# Mutating a minibinder against the Trichogramma methyltransferase TBRA_LOCUS5846

Target, protein-lysine N-methyltransferase TBRA_LOCUS5846 (possibly a single domain of it): MENYDDDVPTLSAETLLALQQFYDERNEQIEKFNLDVKNATTEIKFEENWQLSQFWYDETTIRELSQACINACPPGGSIALISCPSLYQATEKIRGDRTVKLFEFDTRFAVFGEDFVKYDYNSPKEISQKHIGAFDVVVCDPPFLSQECLSKTSTTVKLLSKGKIVLCTGAVMNEEAEKCLKVKKCIFEPHHEHNLGNEFWCYANFDFDSCFEGSQQKS

Starting binder: SEERRRIAEGLRELADIVEEFLRTGQKKDYSYYIHQFAEVGYKYPSLQDYAELMVALFFIADRISQEELIEDFKNVLEFLRRKLEELQ

This is the structural model for those sequences.
Amino acid sequence: MENYDDDVPTLSAETLLALQQFYDERNEQIEKFNLDVKNATTEIKFEENWQLSQFWYDETTIRELSQACINACPPGGSIALISCPSLYQATEKIRGDRTVKLFEFDTRFAVFGEDFVKYDYNSPKEISQKHIGAFDVVVCDPPFLSQECLSKTSTTVKLLSKGKIVLCTGAVMNEEAEKCLKVKKCIFEPHHEHNLGNEFWCYANFDFDSCFEGSQQKS
Amino acid sequence: SEERRRIAEGLRELADIVEEFLRTGQKKDYSYYIHQFAEVGYKYPSLQDYAELMVALFFIADRISQEELIEDFKNVLEFLRRKLEELQ
């Protein structure tokens, strides 16, 4: 006999307690976000929205990846971040004279002002003319691990890019990544903040590994 | 109806993901399953709450035993199969 609402599965008491604690923690983070926006702080923490498939990179990945993207971008150049909002704040802090634009569906990120561009991968060609071919480095993290999502995101990447493409997605997408964007696996591997045991790879169509700390480029 | 058929398709997709997880003994990392569940919730909005619950189970996996996580997903699979039967 069902002990509970037919609209939910039966879970153990320990699991229900863990879920309640987890959701309470998320609600506290949402309250902090609203206060941080009101106070106009530069250290705004955004909660993951799983309906948008948002799963944040860890601090090491954010730091290293953002620095490598800056190193890959010529002085005065432009960087597009597609569907990877966790990279924006770190990249903005170190950008110097570079332009950084975040193409993102989630309007919470409109707090970044003119650097935010509302973007839906399901409308991959709805891109302002001023952005066509405008970006020296394009970094993308398609929200889903499906051929359709990668293909549509790739259409946008090709519209925005001057040539250098960085893709972060699941290892399972390797064949489709090469097909869509002609990218190959880098040595660098991104990791998420939560220990999900995930196998995410970084792909690029240029020598992106040389842009990471410990590499030195001659001018 | 078309609505009923779409809900059944989404429930089958959720069940298939759960079956793969239970069968493979975590051959793939949790990020793979989380993204698969999230995509079903995106494709089938009426199932977003189910998809979110399944994602949440992986986020709390370090707060419960692995045996308990497996048992939770077995119960989820029974639940999904019952919902599918209700649509037939």

All structures and outcomes here were computed, and none came from a measurement.

## Round 1: E52->D, A56->L, F79->S

The variant was predicted to bind worse than the parent sequence. In binder helix 3, L56 reached the target's F22 and Y23 instead of W50, while the shorter D52 lost the salt bridge to target R26. In helix 4, serine gave up most of the phenyl ring's packing against target D7, V8 and P9. Either loss could have mattered.

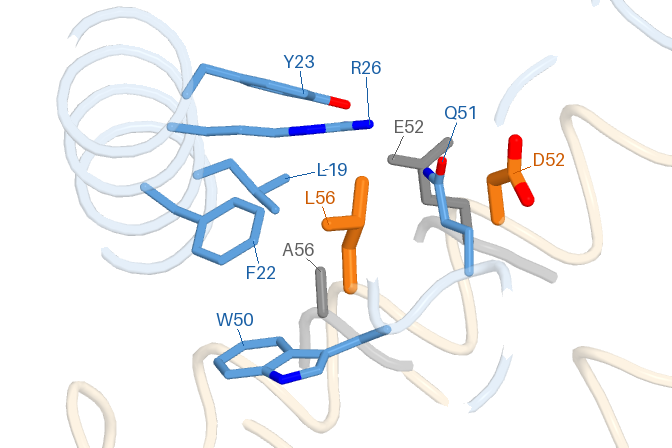
A56->L and E52->D near target F22, Y23, R26 and W50, with old side chains gray, new ones orange and target residues blue. Each close-up shows one of several predicted models, with close polar atoms joined by dashes; some don't hold up in repeat predictions, and the text doesn't count them.

## Round 2: Y30->L, A56->V, R82->D

Modeling suggested that the binder retained its affinity. V56 kept alanine's contact with target W50 and added L19, F22 and Y23, without evident benefit. Binder position 30 only grazed the target, and 82 had no stable contact before or after.

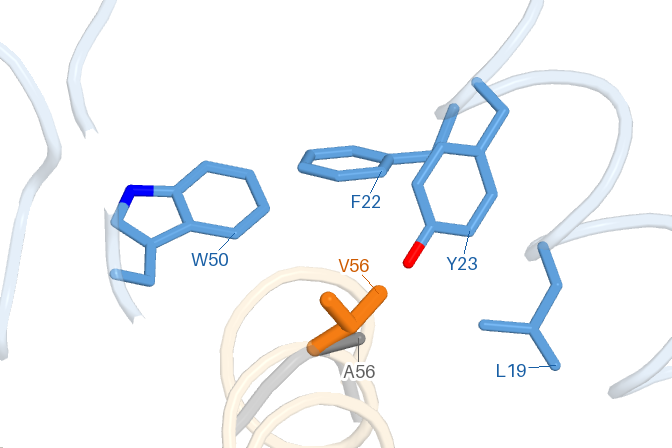
A56->V with target L19, F22, Y23 and W50.

## Round 3: A38->I, Y42->L, A56->L

Predicted affinity fell sharply, and no reliable complex emerged. In the parent's helix 2, A38 had rested on target S53, while Y42 had packed against target Y121 and F144 and hydrogen-bonded to N122. Crowding at 38 and loss of the polar ring at 42 were both plausible causes.

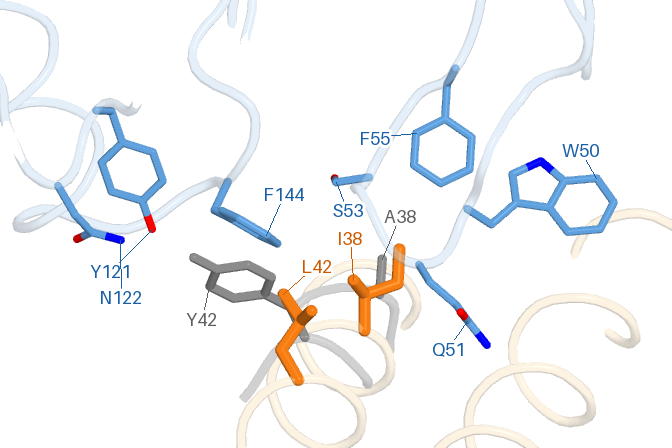
A38->I and Y42->L with target S53, Y121, N122 and F144.

## Round 4: S31->E, A56->P, I64->M

This variant was a weaker predicted binder than its parent. E31 gained packing on target L196 and N198, and M64 touched target T15 instead of E14. P56 reached target F22 and Y23, but proline lacks the amide hydrogen a helix needs and may have strained helix 3.

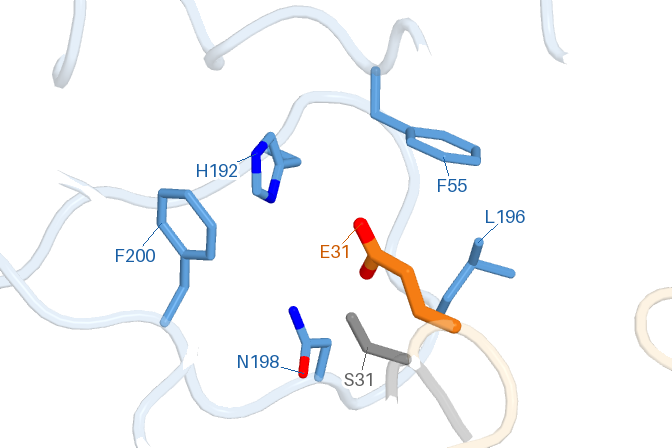
S31->E with target L196, N198 and F200.

## Round 5: E39->V, Y42->L, N75->F

The binder lost much of its modeled affinity and had no dependable placement. All three mutations removed side chains that had hydrogen-bonded to the target: E39 to S146, Y42 to N122 and N75 to the T10 backbone. Hydrophobic replacements could not supply those bonds.

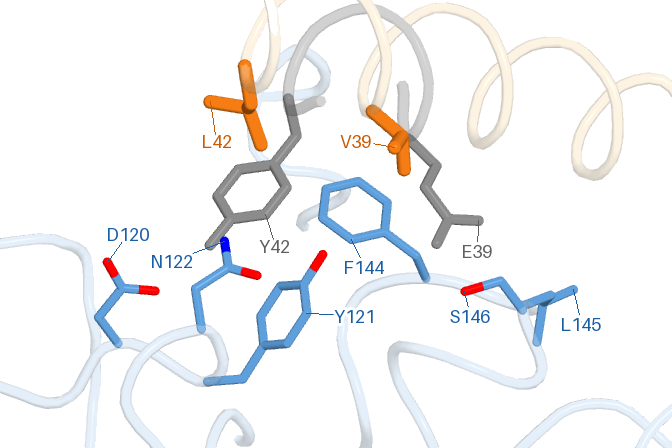
Y42->L and E39->V with target Y121, N122, F144 and S146.

## Round 6: Q36->V, A38->F, R63->W

Computed affinity dropped steeply, leaving no trustworthy structure. Binder Q36 had been peripheral, but R63 had formed a salt bridge with target E25, which tryptophan could not replace. As in round 3, a bulky residue at 38 may also have collided with the target near S53.

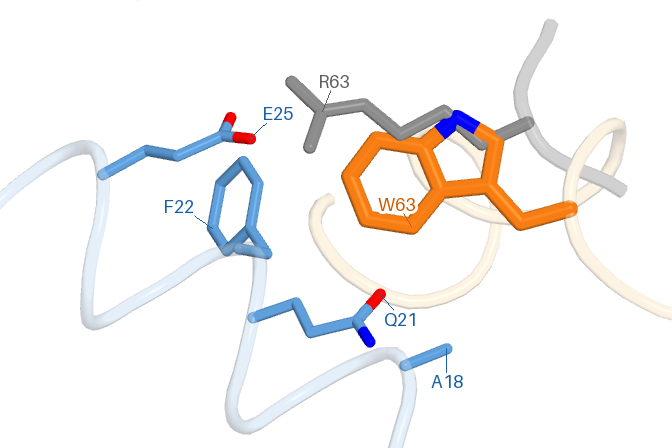
R63->W with target A18, F22 and E25.

## Round 7: E52->A, L57->K, R82->K

The variant was expected to bind less well than the parent sequence. A52 touched target Q51 but lost glutamate's contacts with R26 and W50. K57 put a charge near the target's hydrophobic L11, possibly at a cost, while K82 stayed clear of the target.

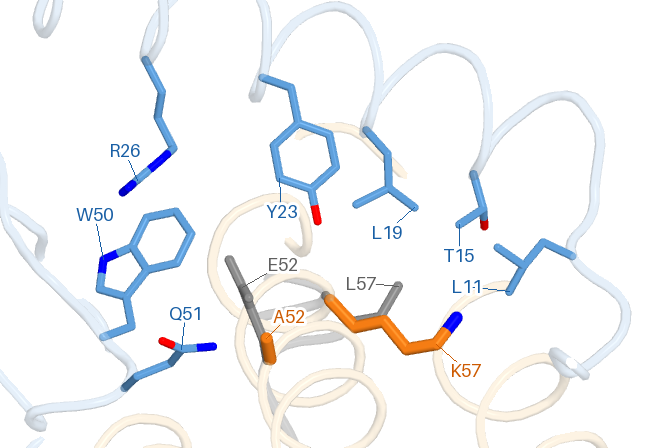
E52->A and L57->K with target L11, T15, R26, W50 and Q51.

## Round 8: Q48->M, I60->L, R63->K

Modeling indicated little change in affinity. L60 covered the same target patch as isoleucine: A18, L19 and F22. M48 only brushed target Q51, and K63 lost the salt bridge to target E25, suggesting that this bridge was dispensable here.

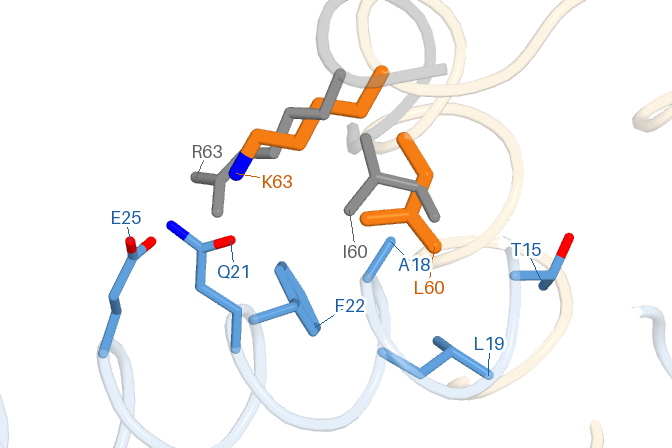
I60->L and R63->K with target A18, L19, F22 and E25.

## Round 9: E68->D, D72->N, R82->K

Predicted affinity held steady. In helix 4, N72 preserved aspartate's packing on target L11 and hydrogen bond to T15, so the charge seemed unnecessary. D68 lost the bond to target S12 and remained near the like-charged E14, while K82 skimmed target D6.

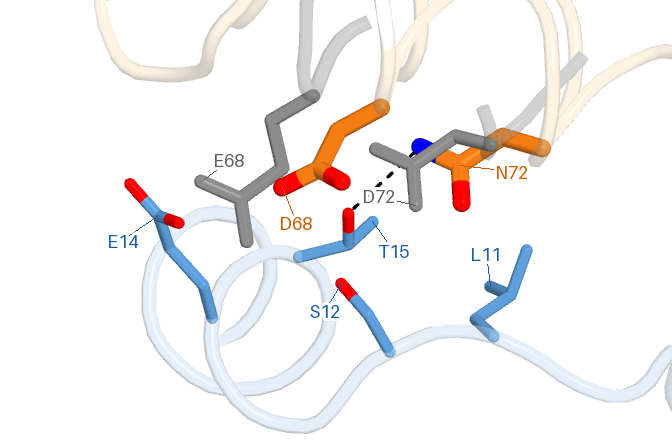
D72->N and E68->D with target L11, S12, E14 and T15.

## Round 10: H35->Y, D72->L, V76->N

The variant was a far poorer predicted binder, with no credible docking. Binder H35 had sat among target F55, L145 and F200, where tyrosine may have been too large. Leucine could not keep D72's bond to target T15, and asparagine made the nonpolar contact with target P9 polar.

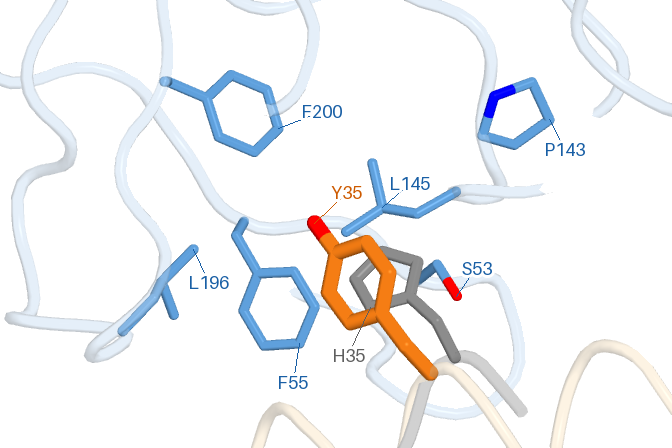
H35->Y with target F55, L145 and F200.

## Round 11: Y42->S, A56->I, L57->M

The models suggested that the binder lost affinity. I56 packed against target L19, F22, Y23 and W50, and M57 reached target L11. Serine at 42, however, barely reached the target, and binder E39 lost its bond to target S146. The missing ring probably outweighed the added packing.

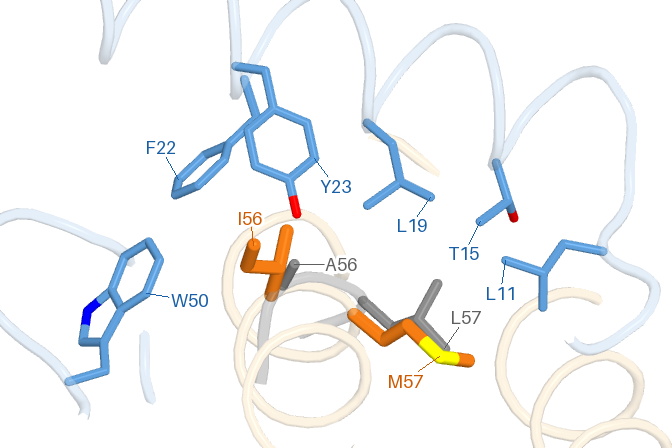
A56->I and L57->M with target L11, L19, F22 and W50.

## Round 12: S31->N, A56->V, F59->V

Computed affinity stayed about level. N31 made a backbone-to-backbone hydrogen bond with target L196, and V56 again touched target L19 and F22. In helix 3, V59 kept target F22 and W50 but gave up F55, H194 and L196, hinting that the large ring was not essential.

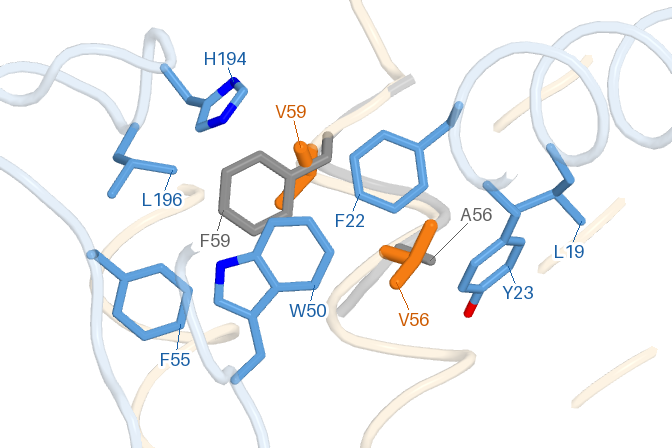
F59->V and A56->V with target F22, W50, F55 and H194.

## Round 13: F59->Q

The variant was predicted to bind far better and became the parent sequence. Like valine, glutamine kept target F22 and W50 and released F55, H194 and L196. Elsewhere, binder S31 bonded to target N198, I34 reached W50, and Y42 reached F105 while losing its bond to N122.

The contacts did not fully explain so large a gain. A flexible, polar side chain may have let the helices settle better than either phenylalanine or valine allowed.

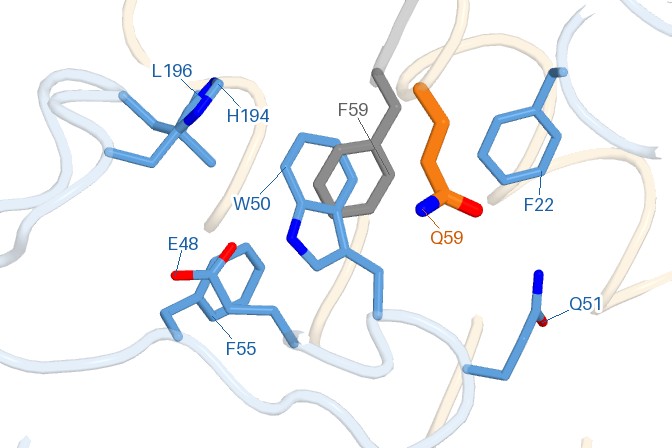
F59->Q with target F22, W50, Q51 and F55.

## Round 14: H35->Q, D49->H, L53->I

Modeling suggested that the binder gained affinity, and all three mutations were carried forward. Q35 kept target F55 and L145 but lost histidine's bonds to S53 and the P143 backbone. I53 touched target V8 and P9 rather than P9 and L11.

H49 made no stable contact, though removing a negative charge may have suited the target's acidic N-terminal stretch. The contacts gave no clear explanation.

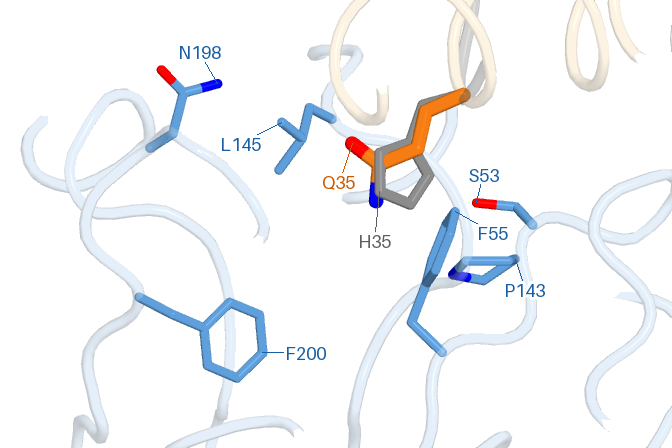
H35->Q with target S53, F55, P143 and L145.

## Round 15: D72->Y

Predicted affinity fell. Tyrosine packed on target P9 and L11 but lost the hydrogen bond to T15, and binder N75 lost its bond to the target's T10 backbone. New packing nearby apparently did not compensate, consistent with this site preferring a short polar residue.

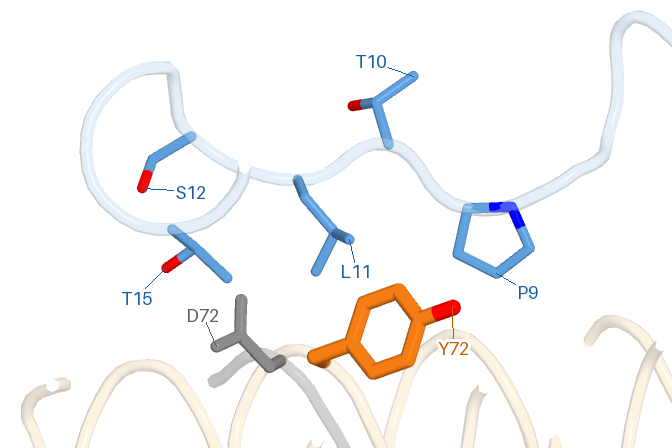
D72->Y with target P9, T10, L11 and T15.

## Round 16: Q35->N, Y42->H, E52->D

This variant was a better predicted binder and replaced the parent sequence. N35 hydrogen-bonded to target S53 and the backbones of P143 and L145, where glutamine had only packed. H42 kept ring contacts with target F105, Y121 and F144 and the bond to D120, but let go of N122.

D52 touched target Q51 just as E52 had, with no R26 salt bridge left to lose, unlike in round 1. Asparagine's bonds were the likeliest benefit, although it was never tested alone.

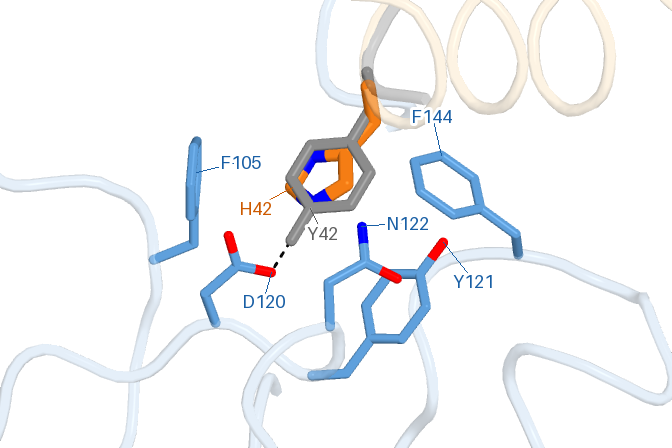
Y42->H with target F105, D120, Y121 and F144.

## Round 17: Q36->H

The binder kept roughly the same modeled affinity, and the mutation was not adopted. Glutamine had made no stable contact and histidine only grazed target L145, as suited a position at the interface's edge.

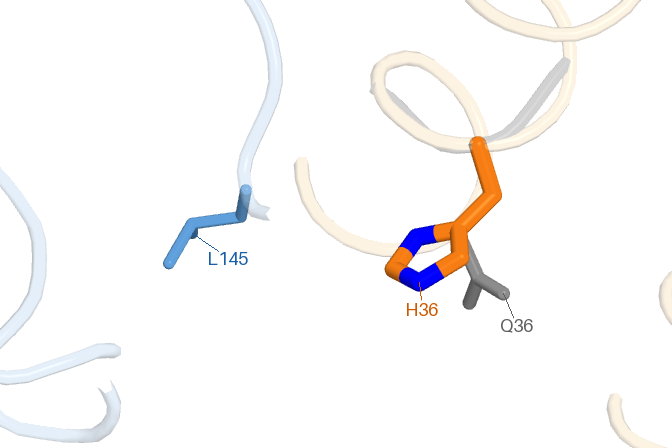
Q36->H with target L145.

## The resulting design

The round 16 variant was the best overall, predicted to bind far better than the starting design through a confidently modeled interface. It carried H35->N, Y42->H, D49->H, E52->D, L53->I and F59->Q.

Final sequence: SEERRRIAEGLRELADIVEEFLRTGQKKDYSYYINQFAEVGHKYPSLQHYADIMVALFQIADRISQEELIEDFKNVLEFLRRKLEELQ

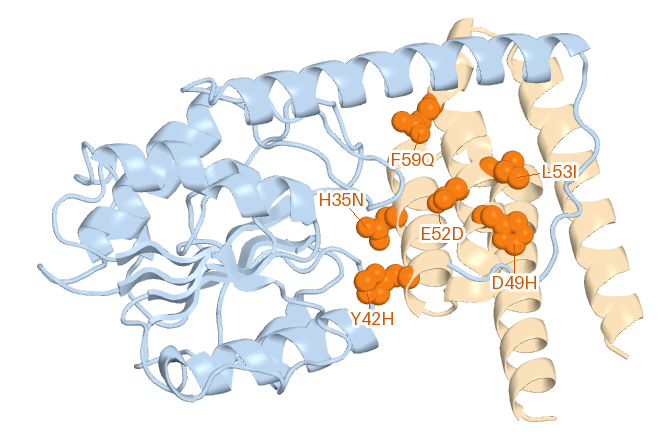
The final complex, with the target pale blue, the binder pale orange and the changed side chains as orange spheres.

## What the predictions favored

In binder helix 2, the predictions favored asparagine at 35 for bonding to target S53 and the P143 and L145 backbones, alanine at 38, glutamate at 39 facing target S146, and a polar ring at 42 against target Y121 and F144.

In helix 3, glutamine at 59 was the clearest gain. In the final model it packed on target F22 and W50 and bonded to Q51. Aliphatic residues suited binder 53, against target P9, and 60, against target A18, L19 and F22.

In helix 4, a short hydrogen-bonding residue suited 72, facing target T15. Binder N75, V76 and F79 lined the target's N-terminal stretch, with R82 and K83 pairing with target D7, though none was tested alone.

The predictions argued against tyrosine at binder 72. Less certainly, since these came in combinations, they disfavored bulk at 38, tyrosine at 35, ringless residues at 42, and anything but alanine or valine among the residues tried at 56. Extra hydrophobic contact was not a dependable route to higher predicted affinity.